A binder at this site has to cover nonpolar side chains without stranding the charged ones beside them. The target is an esterase from Williamsia, and the site spans a helix, part of a strand and neighboring loops, where hydrophobic residues mix with arginines and aspartates. The binder is a nanobody, numbered sequentially rather than by an antibody scheme. All structures and binding effects here are computed, not measured.

Target sequence: MNAVTVRRYVYLDATAGDPGQDYGDLFLPPGPHARGSLPLVVLVHGGGWNSRYGAGTFVPFARTLAARGLAVYNLEYRRLGSGGGWPTTFTDVAAGVDFVPTVLADNPAIATADSTIVGHSAGAQLAVWAGTRRPSTTQPPPVRAIWRPTRIISLAGPLNMRAAADTGDRRVIRALGGTPTQVPDRYRAVDPIENLDPSASITVVHGTADTVVRPSQSTTYVEALTRAGGRPRLVLLPRQSHSALVTSTSSAFPRVVDLIVSAARPVP

Starting nanobody: EVQLVESGGGLVQTGDSLRLSCAASGSISDGDFAAWFRQAPGKQRELVARVLGDGSTYYADFAKVRFTISRDTAKQTVYLQMSSLRPEDTAVYYCAVYKDQNFYWGQGTQVTVSS

Structure prediction before any mutation:
């Protein structure tokens, strides 16, 4: 049978986390694979940092990418309502992405020197933050930043969390446990616009009809990173909604898939 | 560049204990980890355990009860203490370091557990 295969990796056990949520599922294309032949994509699902939405929402996305010849690591993490929130949601995502070297060592077919992280909505905030982390033992949340992707792709992400919170986005406020006035250190720690990395390869994709996360969240981030000396790519998809970017039946979905596949090509 | 030399392998009996050592020639920074992997004949290499710079550990399910990974930063050495060895633990054991987005591997040490 030439089907996509799936294997679960638990990145935190019951003593350190919750093995029922602290996992990543590795999707591989069918057939035997030469060493280093599969580009890696790490997927981070969205859903407002809330337990109502999980990694299962990204299974069709992961299968589609794997069918295109990519190794796909679909990450789950604890969320609001299931043991997450500040700081747990962020430390889980950091641990999950820092587990990637173990996944790579266990799967010689996956390219080790070339990788992409992709997130949608709340997952885009997490993916951009995780991909631009700096090691810190003193700044909460403390992070090691053992693994960093080669490329970062944001799909409809709230990349300026302070501005979202200031204009009344209660999802951001709940995720961080307060407003920017109440918990300014938390926004400074994880807000992508407060953690610009001019050396990072970042592509920012947004639908112009997105009413859930306004397109200005992406355009403001791109402007700020450009001013800081970075070279981000902005891709605006005309008249596309928030969910269309990751909904397998939408007209936008094939374009998002093609963008990811094109970006994830192996480095010779 | 990190160079790694494993030692402590050998032939032992079921139920025995054995301690593997891995001497690293380079410094291991806070952002890196050290690990032990094993490869049995005809099988893929698999993680046994890894330890981070802060001492945090992770173990494969088969290793959680019987094996302990540790490090001695003064000696730049990583250890794998193996207890209650079984014939299925027979493998070449490799020390590995992940540093600067790259894996560095030792040459391996053979562990053979007779019934």
């Amino acid at each position: 049978m030439n089907a996509v295969t799936v294997r679960r990796y638990v990145y935190l056990d019951a003593t350190a986390g919750d093995p029922g949520q602290d996992y990543g599922d590795l999707f591989l294309p069918p057939g035997p694979h030469a060493r280093g032949s599969l580009p890696l994509v790490v997927l981070v699902h969205g859903g407002g940092w809330n337990s109502r939405y999980g990694a299962g929402t990204f299974v069709p996305f992961a299968r589609t990418l794997a069918a295109r010849g990519l190794a796909v690591y679909n990450l789950e993490y604890r969320r609001l309502g299931s043991g997450g929130g500040w700081p747990t949601t962020f430390t889980d995502v950091a641990a999950g992405v820092d587990f990637v070297p173990t996944v790579l060592a266990d799967n010689p077919a996956i390219a080790t020197a070339d990788s992409t992280i992709v997130g949608h909505s709340a997952g885009a905030q997490l993916a951009v933050w995780a991909g631009t982390r700096r090691p810190s033992t003193t700044q909460p949340p403390p992070v090691r930043a053992i693994w960093r992707p080669t490329r970062i792709i944001s799909l409809a992400g709230p990349l300026n969390m302070r501005a979202a919170a200031d204009t009344g986005d209660r999802r951001v406020i709940r995720a961080l446990g307060g407003t920017p006035t109440q918990v300014p250190d938390r926004y400074r720690a994880v807000d992508p616009i407060e953690n610009l990395d001019p050396s990072a390869s970042i592509t920012v994709v947004h639908g112009t009809a997105d009413t859930v996360v306004r397109p200005s969240q992406s355009t403001t981030y791109v402007e700020a990173l450009t001013r800081a000396g970075g070279r981000p790519r902005l891709v605006l998809l005309p008249r596309q909604s928030h969910s269309a970017l990751v909904t397998s039946t939408s007209s936008a979905f094939p374009r998002v898939v093609d963008l990811i596949v094109s970006a994830a090509r192996p480095v010779p | 560049e990190v160079q790694l030399v494993e030692s402590g392998g050998g032939l032992v009996q079921t139920g025995d204990s054995l301690r593997l050592s891995c001497a690293a020639s380079g410094s291991i920074s806070d952002g890196d980890f050290a690990a032990w992997f094993r490869q049995a004949p005809g099988k893929q290499r698999e993680l046994v355990a890894r330890v981070l710079g802060d001492g945090s550990t992770y173990y494969a399910d088969f290793a959680k009860v019987r094996f302990t990974i540790s490090r001695d930063t003064a000696k730049q050495t990583v250890y794998l203490q193996m207890s209650s060895l079984r014939p299925e633990d027979t493998a070449v054991y490799y020390c590995a370091v992940y540093k600067d987005q790259n894996f560095y591997w030792g040459q391996g040490t053979q562990v053979t557990v007779s019934s």

Each design is made from, and compared with, the best one so far, called the parent sequence.

## Design 1: positions 33, 52 and 58

The binder takes leucine in place of Phe33 (CDR1), alanine in place of Leu52 and lysine in place of Tyr58 (both CDR2). On the target, Phe33 rests on Pro101, Leu52 touches Arg144 and Ile146, and Tyr58 lies against Phe99 while hydrogen-bonding to the Val10 backbone.

Grafting these edits onto the parent sequence loosens its predicted grip. No reliable pose emerges, so the edits cannot be judged separately, and all are dropped.

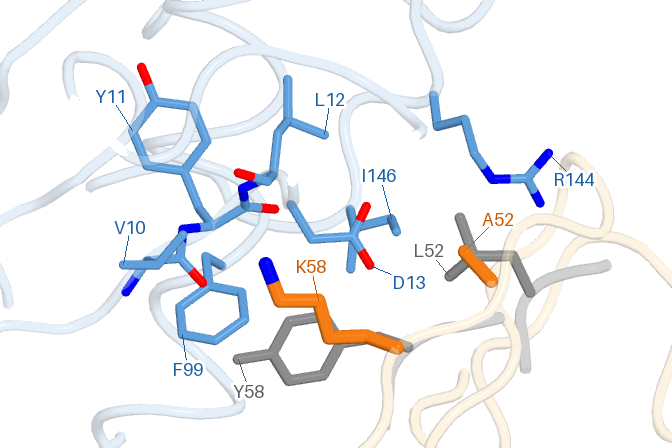
Lysine in place of Tyr58 and alanine in place of Leu52, overlaid on the parent pose, with old side chains gray, new ones orange and target residues, including Phe99, Arg144 and Ile146, blue. These views use one predicted model apiece and draw its polar contacts as dashes; the text follows the consensus of the predictions, so the two can differ.

## Design 2: position 52

Proline goes in place of binder Leu52, which sits against target Arg144 and Ile146.

The predicted outcome is a loss, with no dependable pose. Proline restricts the backbone and removes an amide hydrogen, which may distort CDR2. Leucine stays.

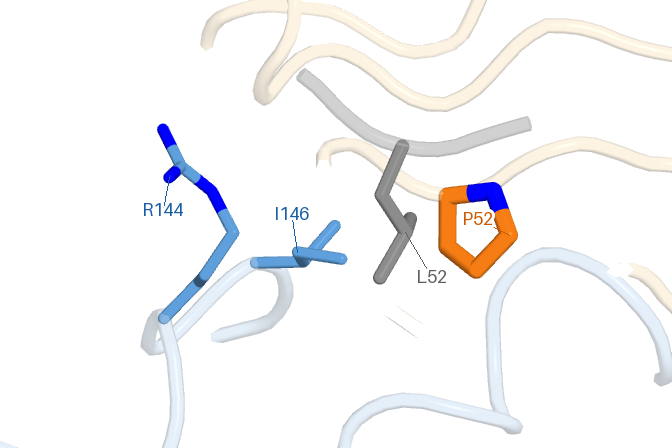
Proline in place of Leu52, near target Arg144 and Ile146.

## Design 3: position 52

Tryptophan goes in place of the same leucine, again facing target Arg144 and Ile146.

Predicted binding moves sharply downward, and the placement of the binder is uncertain. The indole is probably too bulky for this spot. The edit is discarded.

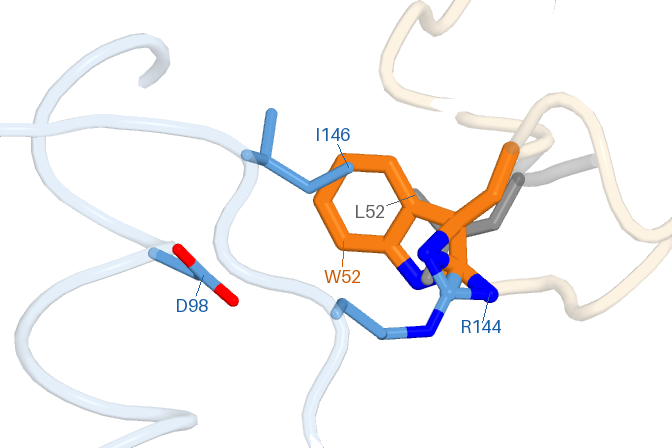
Tryptophan in place of Leu52, with target Asp98, Arg144 and Ile146.

## Design 4: position 103

The binder's CDR3 takes isoleucine in place of Phe103, whose ring lies on Pro101 and Ala105 of the target helix.

This edit tightens the modelled grip and is carried forward. Ile103 keeps Ala105 and trades Pro101 for target Leu104 and Thr112, while binder Gln101 loses a hydrogen bond to the Ile146 backbone. The branched side chain may settle more easily along the helix in this particular setting.

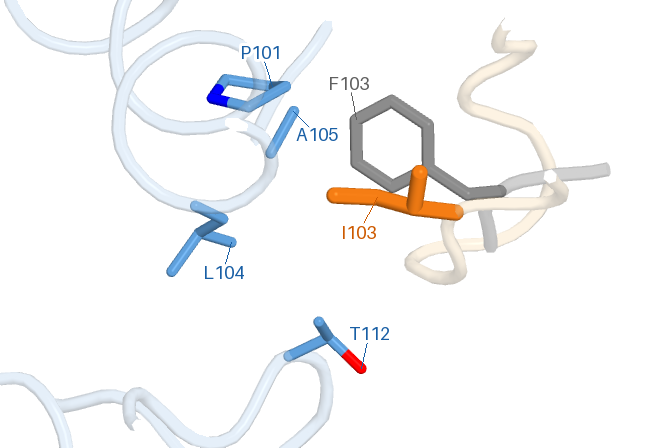
Isoleucine in place of Phe103, among target Pro101, Leu104, Ala105 and Thr112.

## Design 5: positions 58 and 98

This design has serine in place of binder Tyr58 and leucine in place of Tyr98 (CDR3). Tyr58 bonds to the target's Val10 backbone and touches Tyr11 and Phe99; Tyr98 bridges target Pro101 and Ile146.

Against the parent sequence, the computed result is a large loss, without a trustworthy pose. Removing two aromatic rings plausibly strips away too much packing, though either edit could dominate. Both tyrosines remain.

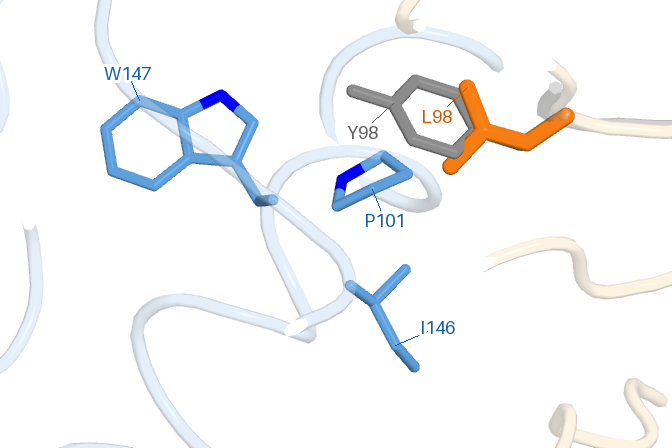
Leucine in place of Tyr98, overlaid on the parent pose near target Pro101, Ile146 and Trp147.

## Design 6: position 52

Proline in place of binder Leu52 is tried in the Ile103 background, where the leucine touches only target Ile146.

The expected direction for binding is downward. Pro52 just grazes Ile146. Binder Arg50 gains contacts with target Phe99 and Thr102, but Tyr98 leaves Ile146 and the Asp30 backbone loses its hydrogen bond to target Arg144. These scattered changes suggest that proline shifts how the loops sit. It is not kept.

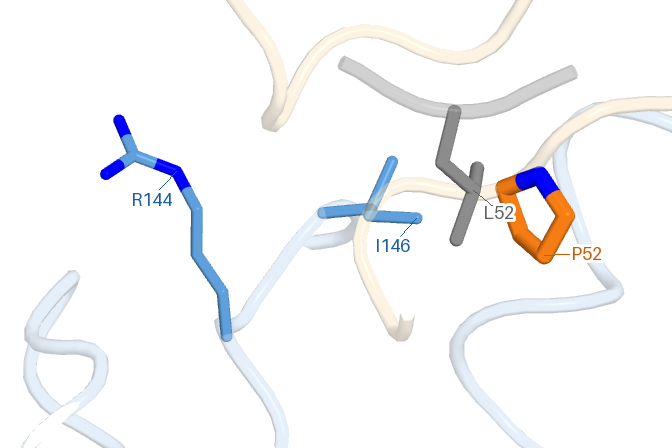
Proline in place of Leu52, beside target Arg144 and Ile146.

## Design 7: positions 58 and 101

The binder receives methionine in place of Tyr58 and leucine in place of Gln101 (CDR3). Tyr58 meets target Val10, Tyr11 and Phe99, and Gln101 hydrogen-bonds to the backbone of target Arg148.

Adding this pair greatly weakens the predicted grip and leaves the pose unresolved. Neither new side chain can replace the old one's hydrogen bonding, which may contribute. Both are dropped.

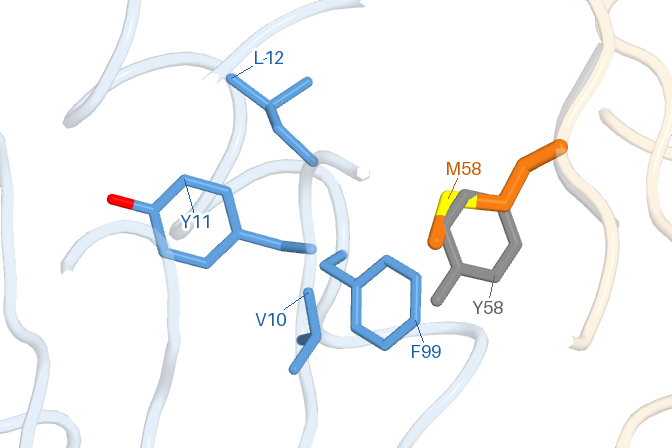
Methionine in place of Tyr58, near target Val10, Tyr11 and Phe99.

## Design 8: positions 31, 58 and 98

The binder edits are proline in place of Gly31 (CDR1), leucine in place of Tyr58 and methionine in place of Tyr98. On the target, Gly31 brushes Arg144 and Ile146, Tyr58 meets Val10, Tyr11 and Phe99, and Tyr98 covers Pro101 and Ile146.

The modelled outcome is a loss. Met98 keeps both partners, but Leu58 retains only Phe99 and Pro31 has no lasting contact. The bond from the binder's Asp30 backbone to Arg144 disappears, as does Ile103's contact with target Ala105. A stiffer CDR1 or the missing Tyr58 hydroxyl could be responsible. The parent sequence stands.

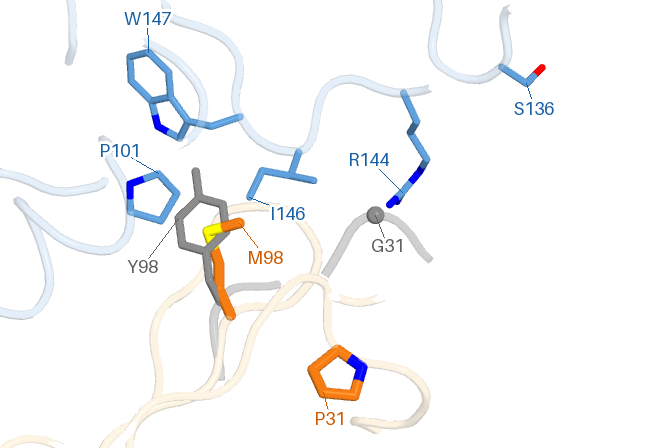
Methionine in place of Tyr98 and proline in place of Gly31, with target Pro101, Arg144 and Ile146.

## Design 9: position 30

Histidine goes in place of binder Asp30, a CDR1 residue whose backbone hydrogen-bonds to target Arg144.

Predicted binding shows no clear movement. His30 makes the same bond, although binder Gln101 loses its bond to the target's Arg148 backbone. The swap is probably tolerated because the Arg144 contact uses main-chain atoms. Asp30 is retained.

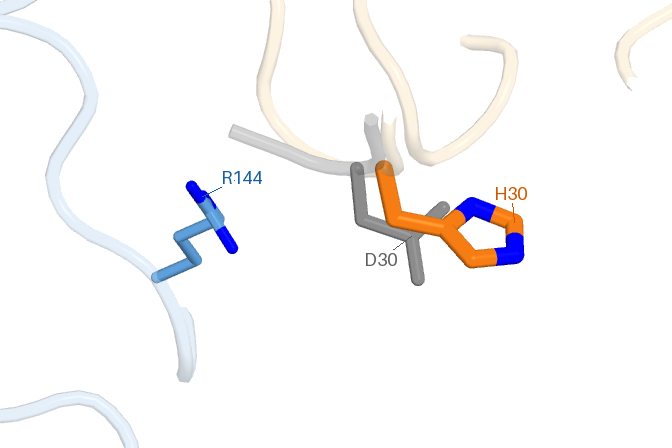
Histidine in place of Asp30, next to target Arg144.

## Design 10: positions 30, 52 and 103

The binder takes serine in place of Asp30, phenylalanine in place of Leu52 and tyrosine in place of Ile103. On the target, Asp30's backbone bonds to Arg144, Leu52 touches Ile146, and Ile103 contacts Leu104, Ala105 and Thr112.

Together these edits loosen the computed grip considerably, and no convincing pose is found. A ring at 52 may crowd the site, as suspected for tryptophan, but the other edits could also matter. None is kept.

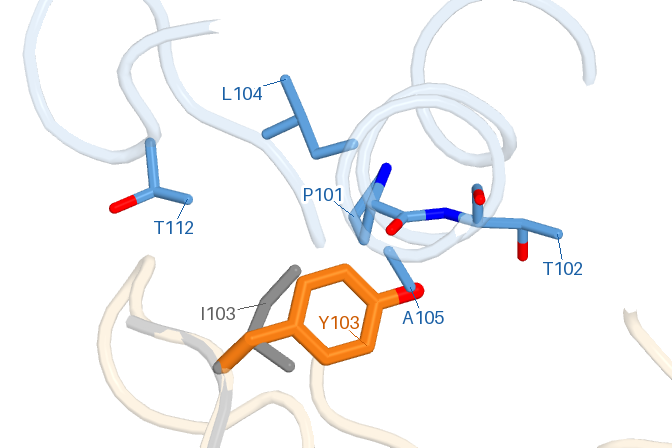
Tyrosine in place of Ile103, overlaid on the parent pose by target Leu104, Ala105 and Thr112.

## Design 11: positions 32, 52 and 103

This design has tyrosine in place of binder Asp32 (CDR1), threonine in place of Leu52 and phenylalanine in place of Ile103. Asp32 has no regular partner, Leu52 touches target Ile146, and Ile103 meets target Leu104, Ala105 and Thr112.

The predicted outcome is a gain, and all three edits enter the parent sequence. Tyr32 skims target Arg144, Thr52 makes no persistent contact, and Phe103 lies on Ala105 and Thr112. Binder Leu47 moves from target Thr102 to Ala105 and Asp106, Arg50 hydrogen-bonds to Thr102, and framework Trp105 leaves Ala105. The binder seems to reseat on the helix, with no one edit creditable. Leucine's packing at 52 appears dispensable, and isoleucine's advantage at 103 may depend on context.

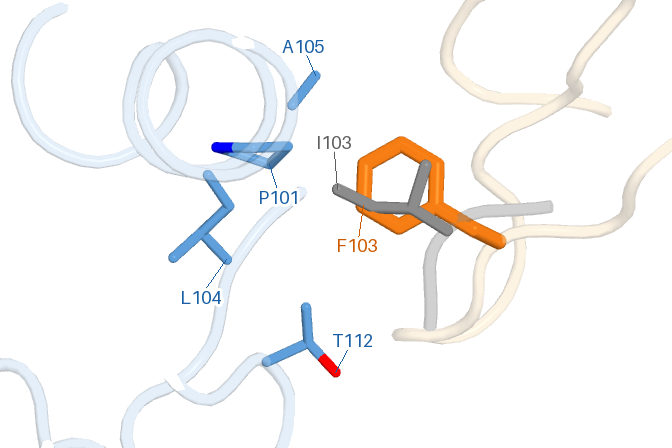
Phenylalanine in place of Ile103, with target Pro101, Leu104, Ala105 and Thr112.

## Design 12: positions 33, 98 and 103

The binder receives valine in place of Phe33, asparagine in place of Tyr98 and methionine in place of Phe103. On the target, Phe33 and Tyr98 share Pro101, Tyr98 also reaches Ile146, and Phe103 covers Ala105 and Thr112.

Expected binding falls steeply, with no credible pose. Losing three rings at once probably leaves the nonpolar patch poorly covered. The edits are set aside.

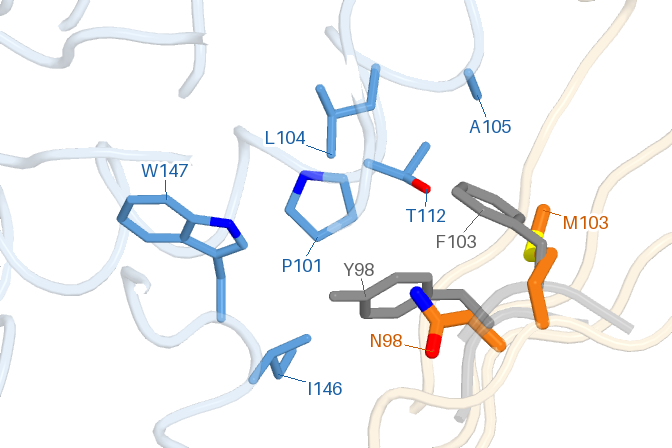
Methionine in place of Phe103 and asparagine in place of Tyr98, overlaid on the parent pose near target Pro101, Ala105 and Ile146.

## Design 13: positions 50, 101 and 103

Methionine goes in place of both binder Arg50 (CDR2) and Gln101, and leucine in place of Phe103. Arg50 hydrogen-bonds to target Thr102. Gln101 bonds to the target backbone at Ile146 and Arg148 and lies against Trp147 and Arg148, while Phe103 touches Ala105 and Thr112.

This set loosens the modelled grip severely, and the pose is undetermined. The methionines cannot reproduce the polar side chains' hydrogen bonds, a plausible but unisolated cause. The parent sequence is unchanged.

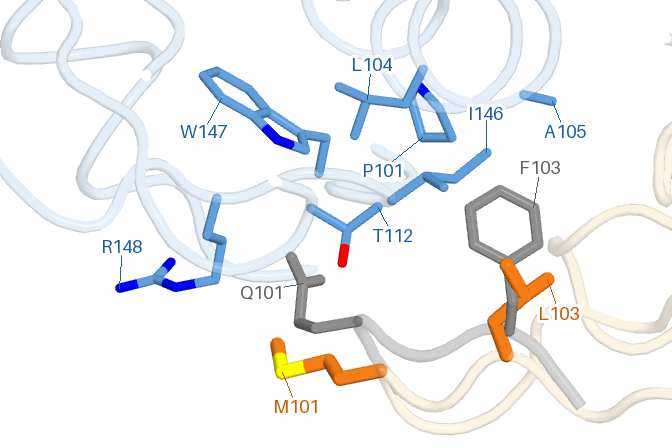
Methionine in place of Gln101 and leucine in place of Phe103, overlaid on the parent pose with target Ala105, Trp147 and Arg148.

## Design 14: positions 34 and 53

The binder takes methionine in place of Ala34 (CDR1) and aspartate in place of Gly53 (CDR2). Neither old residue consistently touches the target.

The computed outcome is a large gain, and both edits are carried forward. Asp53 forms a salt bridge with target Arg144, and binder Tyr32 now rests against that arginine. Charge pairing is the likeliest explanation, though Met34, which stays off the target, could help from within the fold.

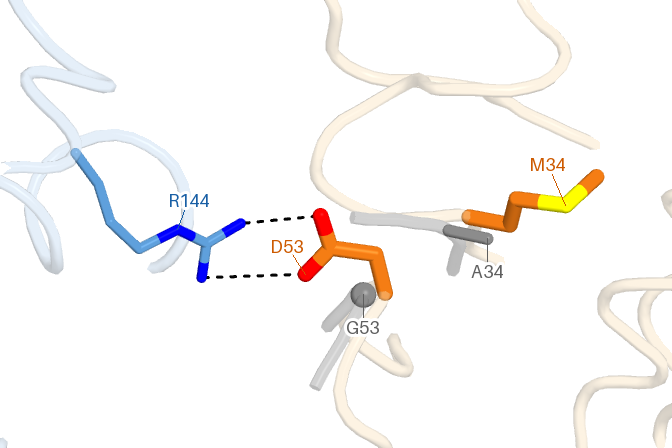
Aspartate in place of Gly53 and methionine in place of Ala34, with target Arg144.

## Design 15: position 28

Threonine goes in place of binder Ile28, a CDR1 residue with no stable target contact.

Predicted binding moves upward, and the edit is kept. Thr28 also stays clear of the target, and binder Gln101 loses its bond to the Ile146 backbone. The contacts do not explain the improvement.

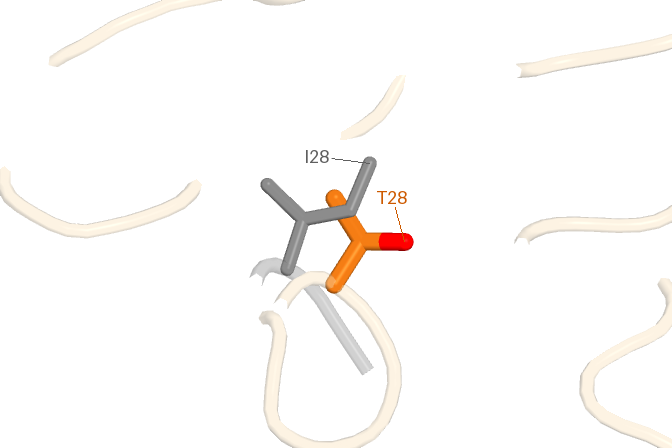
Threonine in place of Ile28, with no target residue near enough to draw.

## The resulting binder

Design 15 is the best overall, predicted to bind far better than the start and with a confidently modelled interface. It carries Thr28, Tyr32, Met34, Thr52 and Asp53, with position 103 back at phenylalanine.

Final nanobody: EVQLVESGGGLVQTGDSLRLSCAASGSTSDGYFMAWFRQAPGKQRELVARVTDDGSTYYADFAKVRFTISRDTAKQTVYLQMSSLRPEDTAVYYCAVYKDQNFYWGQGTQVTVSS

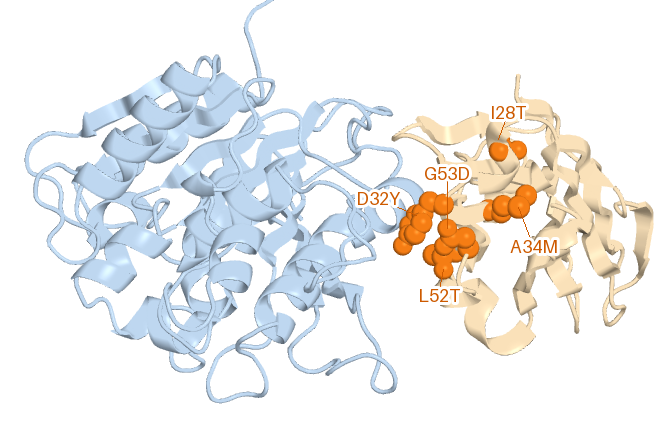
The whole final complex, target pale blue and binder pale orange, with side chains that differ from the start as orange spheres.

## What this target wants

The predictions favor hydrophobic cover on the target helix: binder Phe33 and Tyr98 on Pro101, and Phe37, Leu47 and Phe103 on Ala105. Isoleucine can also serve at 103. At the target's Arg144 loop, they favor an acid at binder position 53 and an aromatic at 32, which lies against Arg144 and Ile146, although neither edit is tested alone.

Polar groups hold the edges of the final model. Binder Arg50 bonds to target Thr102, Gln101 to the Arg148 backbone, and Asp61 pairs with target Arg7. Binder Tyr58, in new surroundings, bonds to target Arg7 and Asp106 and packs against Tyr9. Binder Arg45 sits near the like charge of target Arg35, an untested possible liability.

The predictions disfavor proline or a large ring at binder position 52, where threonine is accommodated. Every design replacing Phe33, Arg50, Tyr58, Tyr98 or Gln101 also fares worse, always alongside other edits, so the cautious choice is to keep those rings and hydrogen-bonding groups.